# Substitutions in a helical minibinder against a Methanofollis GCN5-related N-acetyltransferase

The target, a GCN5-related N-acetyltransferase from Methanofollis, is represented by this sequence: MATVIRPYRDDDFETVMAIERGEDGSDYQSAVFVRQAGVLFPQTFFVLEHEGTAAGFTVGGGVQGDGGRAWVLRLKVRADLRGRGFGRLLLSCLLDALHDRGVAEVLLSVSPQNLPAVRLYESSGFGVAVKEEGYFGEGEDRLLMRLPPG

The starting design is a 71-residue minibinder: SKEREELEQQLKSLQSYADYIEGKIKKTESLMAKAGGKKREEYREELEDAKALYARLQESIASIKEELKKV

In silico complex, binder last:
């Protein structure tokens, strides 16, 4: 019943790492990302708890040398809990935190094939800025999406 | 100009993505026509989502084309 968004804590590592990894990810690469994000982005790393357990997380990161710009680095919800609006809640929380820190423009990249995510970002004010063909190899195109200042 | 170049790049990207979504719409319509029951309803929802996204992409494309007339 209770749904809470709060800052990431070190004891969330195993649960958040599992969400980051998903079914297809690398244990090592997922662990590296989550550990580094906890150190680098403690003020813009949030966990959504649902019924006492982590259900999703998000990470934002500022552009060095440009305090007005930041990226959404991760926005993930447990596969079995998708479609309940948790991604929107996490994104809203992250955007508020970034804006409170003086960020005016927010960027992200997303697979063009991930229509639910693209729809979420568009409904939150992001627009498609660039479509990058083959960024990660054949069939691995990316959309660059941008939330403009204010 | 940089402004014109950025708008042209954005337009090209939007058109490419709209073409991709149009392809998904046609494929989903074909699959839905052959489906029944729960599977057909799943395709209907996917189709509705894709059509909504396509319409918004066309609005963005039209807007960029108007901005290019001013540059």
């Amino acid at each position: 019943m209770a749904t809470v968004i709060r800052p990431y804590r070190d004891d969330d590592f195993e649960t958040v790492m599992a969400i980051e990894r998903g079914e297809d990810g690398s244990d090592y690469q997922s662990a590296v990302f989550v550990r580094q994000a906890g150190v680098l982005f403690p003020q813009t790393f949030f966990v959504l708890e649902h019924e006492g357990t982590a259900a999703g997380f998000t990470v934002g990161g500022g552009v060095q040398g440009d305090g007005g710009r930041a990226w959404v680095l991760r926005l993930k919800v447990r596969a079995d809990l998708r479609g309940r609006g948790f991604g929107r809640l996490l994104l809203s929380c992250l955007l508020d935190a970034l804006h409170d820190r003086g960020v005016a423009e927010v960027l992200l990249s997303v697979s063009p094939q991930n229509l639910p995510a693209v729809r979420l970002y568009e409904s939150s004010g992001f627009g498609v800025a660039v479509k990058e063909e083959g960024y990660f190899g054949e069939g691995e195109d990316r959309l660059l999406m941008r939330l403009p200042p204010g | 100009s940089k402004e014109r170049e950025e708008l042209e790049q954005q337009l090209k990207s939007l058109q490419s993505y709209a073409d991709y979504i149009e392809g998904k719409i046609k494929k989903t319509e074909s699959l839905m026509a052959k489906a029944g029951g729960k599977k057909r309803e799943e395709y209907r929802e996917e189709l509705e989502d894709a059509k909504a996204l396509y319409a918004r992409l066309q609005e963005s494309i039209a807007s960029i084309k108007e901005e290019l007339k001013k540059v």

The site comprises a target helix (L115, P116, V118, R119, E122, S123), strand residues (V128 to K131, L143) and a loop (P112, Q113). Throughout, residues numbered above 100 belong to the target and all others to the binder. Initially, binder helix 1 meets the strands and loop through Q10, S13, L14 and Y17, and L115 through I21 and K24. Helix 2 faces the target helix with D49, L53 and R56.

All structures and outcomes are computed rather than measured, with each substitution's effect deduced from how a model rates the predicted interface.

## I21L+R56L

Predicted binding is greatly reduced by I21L+R56L. In the starting design, I21 rests on target L115 and R56 forms a salt bridge with E122. Leucine cannot keep that charge pair, a possible cause, but the variant cannot be placed reliably and the two effects are not separable.

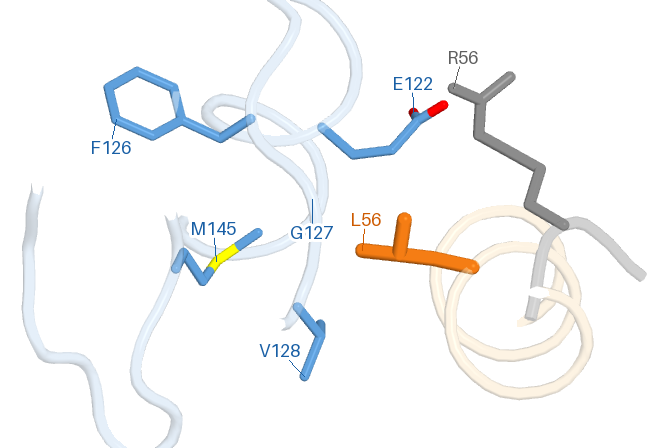
R56L is shown with target E122, F126, G127, V128 and M145, the old side chain in gray, the new in orange and target residues in blue. These views use one predicted model apiece and draw its polar contacts as dashes; some don't hold up in repeat predictions, and the text doesn't count them.

## Q10M

With Q10M, computed binding goes down. Glutamine hydrogen-bonds to the backbone of target V128 and lies against A129. Methionine lacks the amide, so losing that bond may explain the decline, although the new pose is too uncertain to tell.

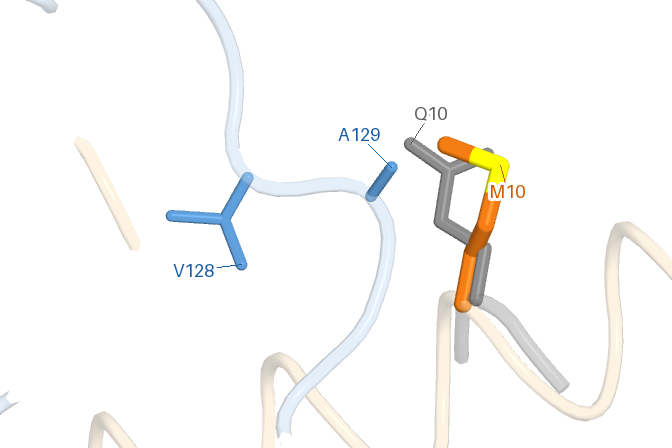
Q10M is shown beside target V128 and A129.

## L14N

L14N is predicted to boost binding greatly and gives the new running best. Leucine only packs against target V128, whereas asparagine keeps that contact and adds a hydrogen bond to its backbone. The strand apparently offers an accessible polar group that a short amide can satisfy and a hydrocarbon cannot.

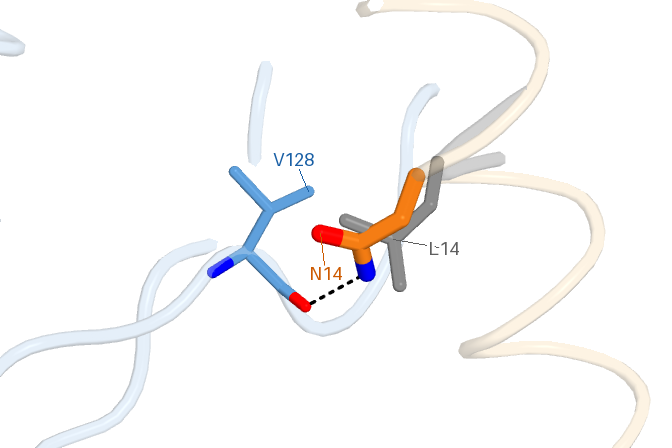
L14N is shown beside target V128.

## A50G+A52F

Predicted binding is improved by A50G+A52F, and both substitutions are carried forward. On helix 2, A52 hardly reaches target R119, but phenylalanine packs against it, and L53 gains contact with L115. Position 50 only grazes L115 either way. An aromatic ring against arginine's long side chain is a plausible source of the gain, though the pair does not isolate it.

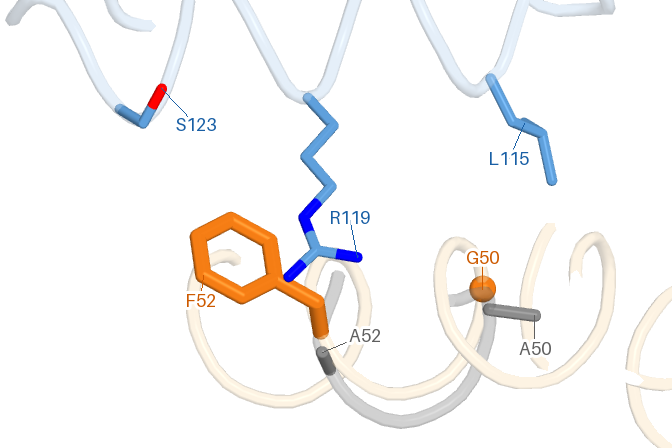
A52F and A50G are shown with target L115, R119 and S123.

## Q10F+F52D

Computed binding goes down sharply with Q10F+F52D. Q10 is by now only marginally engaged, whereas F10 packs against target G127 and V128, and D52 adds a salt bridge to the R119 contact. However, S13 leaves V130 and K131 and bonds to the A129 backbone instead. This rearrangement along the strand may cost more than the new contacts supply.

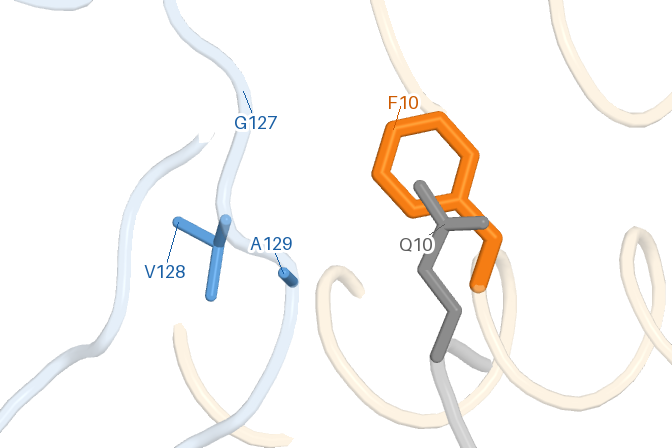
Q10F is shown with target G127, V128 and A129.

## Q10R+L53E

Q10R+L53E is predicted to diminish binding severely. In the running best, Q10 brushes target V128 and A129, while L53 nestles among L115, V118, R119 and E122. The variant has no dependable pose, but a carboxylate would probably fit poorly on this partly nonpolar surface beside the acidic E122.

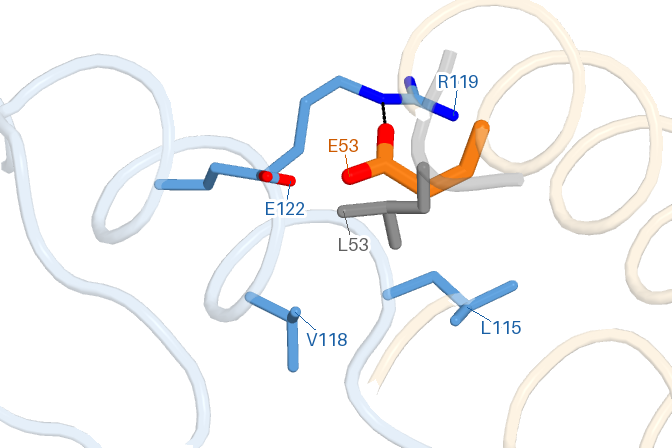
L53E is shown among target L115, V118, R119 and E122.

## K24F+K51Y

Computed binding goes up with K24F+K51Y, which becomes the running best. Both lysine and phenylalanine at position 24 lie against target L115, but the uncharged ring is presumably a better partner for leucine. Position 51 makes no lasting target contact in either form, and D49 stops packing against R119. Neither substitution can be credited alone.

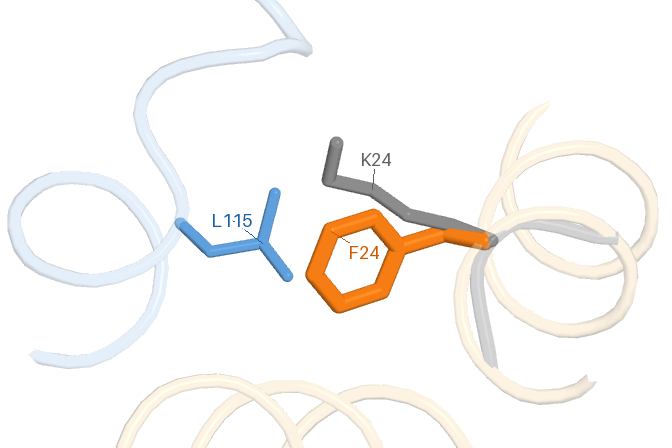
K24F is shown beside target L115.

## S16E+F52V

Predicted binding is reduced by S16E+F52V. S16 hydrogen-bonds to target K131, which glutamate scarcely touches despite its complementary charge. Valine still meets R119, with less surface to offer than phenylalanine. Either change may be responsible, and a new salt bridge from E48 to R119 does not compensate.

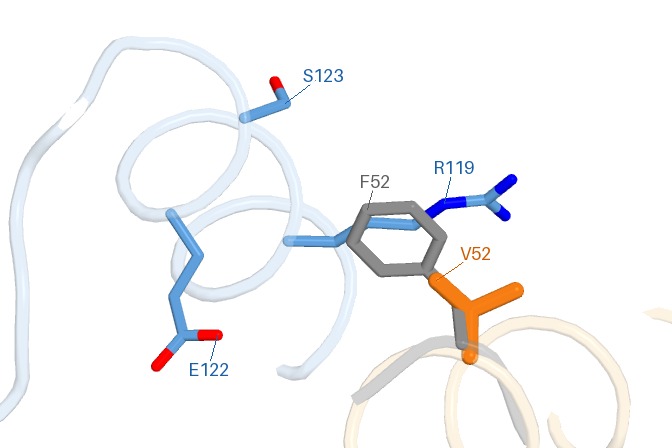
F52V is shown with target R119, E122 and S123.

## Q9E+I21Q

With Q9E+I21Q, predicted binding is strongly reduced. Q9 lies against target V130, whereas E9 has no stable partner. Replacing I21 exchanges packing on L115 for glancing contacts with P112 and L115. Both substitutions put more polar groups near nonpolar target side chains, which likely loosens the fit of helix 1.

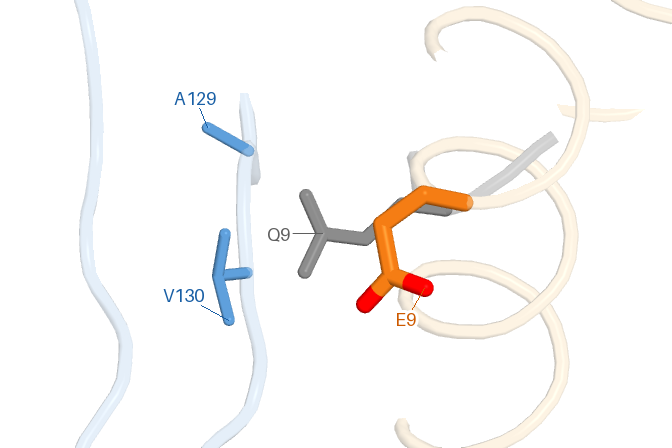
Q9E is shown beside target A129 and V130.

## F52S+L53M

F52S+L53M sends computed binding steeply down. Serine hydrogen-bonds to target R119 in place of the ring's packing. Methionine retains leucine's contacts with V118 and R119 but loses those with L115 and E122. The hydrogen bond seems a poor exchange for broad coverage of the target helix.

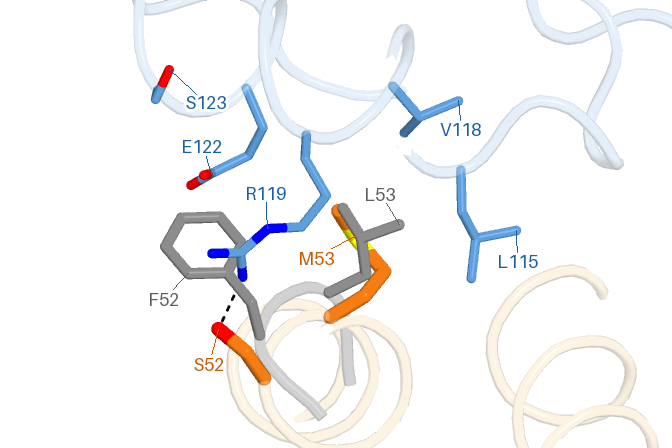
L53M and F52S are shown with target L115, V118, R119, E122 and S123.

## Y20E+R56M

Y20E+R56M is predicted to diminish binding greatly. Y20 skims target P112, Q113 and L115, while E20 forms a salt bridge with K131 but also approaches the negatively charged D141. M56 loses arginine's salt bridge to E122 and its hydrogen bond to that residue's backbone. The pose shifts, and both repulsion and the lost anchor may contribute.

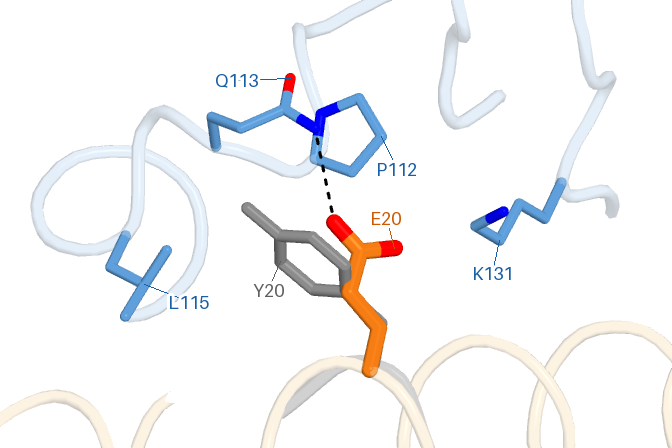
Y20E is shown with target P112, Q113, L115 and K131.

## Y20F+L53N

Computed binding goes down with Y20F+L53N. F20 settles more closely on target P112 and Q113 than tyrosine does. N53 hydrogen-bonds to the backbone of L115 and R119 but packs only against V118 and R119. The S16 bond to K131 and the R56 salt bridge with E122 also disappear, and together these losses appear to outweigh the gains.

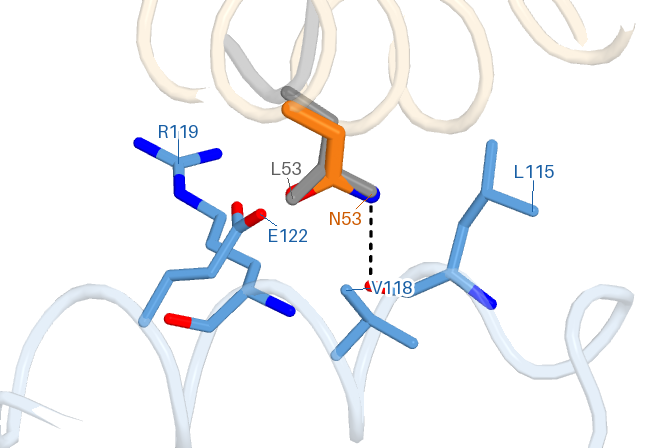
L53N is shown among target L115, V118, R119 and E122.

## E48Q+G50K

Predicted binding is sharply reduced by E48Q+G50K. Both positions go from faint to definite contact: the Q48 backbone hydrogen-bonds to target R119, and K50 lies against L115. Meanwhile D49 loses L115, and S16 its bond to K131. The bulk of lysine may disturb the fit, but the contacts do not clearly explain so large a drop.

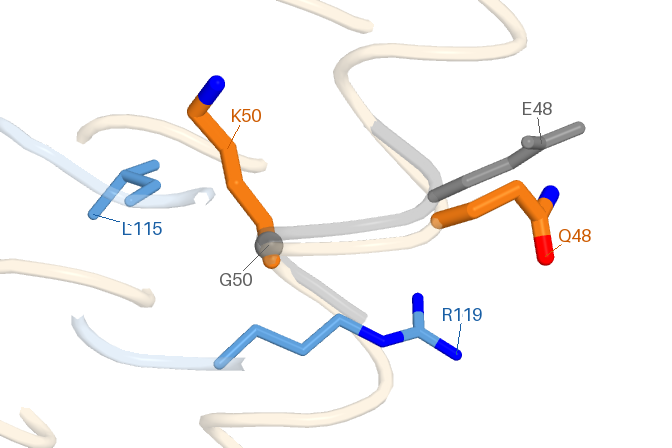
G50K and E48Q are shown with target L115 and R119.

## I21P+E46W

With I21P+E46W, computed binding goes far down. Proline retains little of isoleucine's packing on target L115, and tryptophan loses the slight contact E46 has there. D49 also leaves L115, although it and Y20 gain packing elsewhere. Because proline lacks a backbone amide hydrogen, it may additionally distort helix 1.

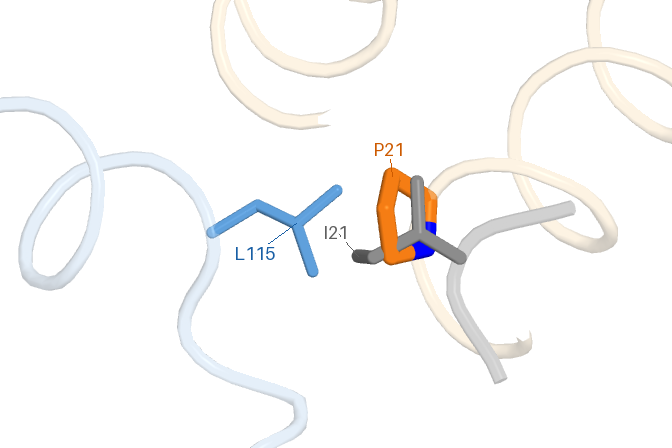
I21P is shown beside target L115.

## S13V+E48S

S13V+E48S is predicted to diminish binding substantially. Valine stays against target V130 but has no hydroxyl to keep serine's hydrogen bond to the K131 backbone. S16 and Y17 lose their K131 contacts too. S48 gains a hydrogen bond to R119, which E48 only brushes, so the release of K131 seems the likelier cause.

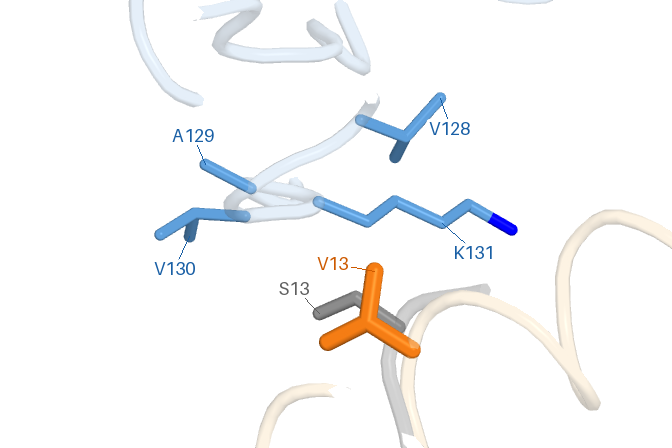
S13V is shown with target V128, A129, V130 and K131.

## Y17R

Predicted binding is greatly reduced by Y17R. Tyrosine fits among target P112, V118, K131 and L143 and hydrogen-bonds to the P112 backbone. Arginine keeps only L143, and S13 loses its hold on V130 and K131. A flexible, charged chain apparently cannot replace a ring that spans loop, helix and strands.

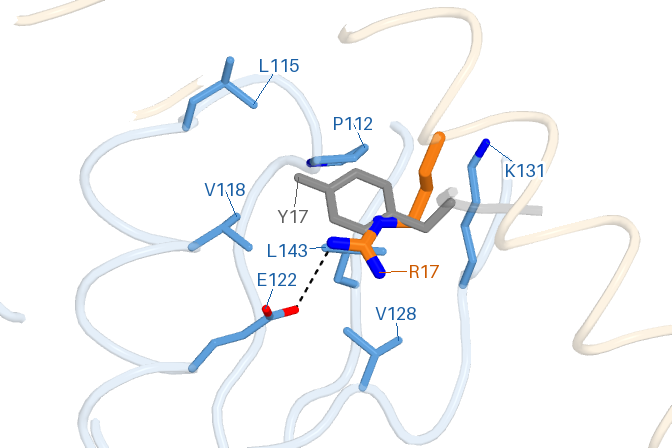
Y17R is shown with target P112, L115, V118, E122, V128, K131 and L143.

## The design carrying L14N+K24F+A50G+K51Y+A52F

The best design overall has a confidently modelled interface and greatly improved predicted binding relative to the start: SKEREELEQQLKSNQSYADYIEGFIKKTESLMAKAGGKKREEYREELEDGYFLYARLQESIASIKEELKKV

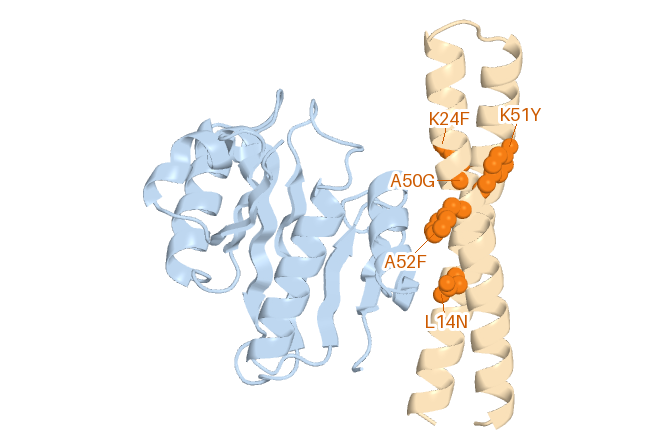
The whole final complex is shown with the target in pale blue, the binder in pale orange and side chains that differ from the start as orange spheres.

Along the target strand, the predictions favor small polar side chains on helix 1: N14 bonding to the V128 backbone, S13 to the K131 backbone and S16 to K131, with Q9 resting on V130. Beside them they favor tyrosine at position 17, which combines broad packing with a hydrogen bond to P112. The evidence is clearest for N14 and Y17, whose effects are isolated by single substitutions; the other preferences are inferred from pairs.

On the target helix, the predictions favor nonpolar cover bordered by complementary charges. I21 and F24 cover L115, the aromatic F52 lies against R119, and L53 reaches from L115 to E122. Acidic D49 and basic R56 pair with R119 and E122, respectively.

The predictions disfavor variants that put proline within helix 1, polar residues at positions 21 or 53, or smaller residues at position 52, and those that give up the K131 or E122 anchors. A new salt bridge or hydrogen bond is not by itself a sign of better predicted binding, and looks most useful when the existing contacts survive it.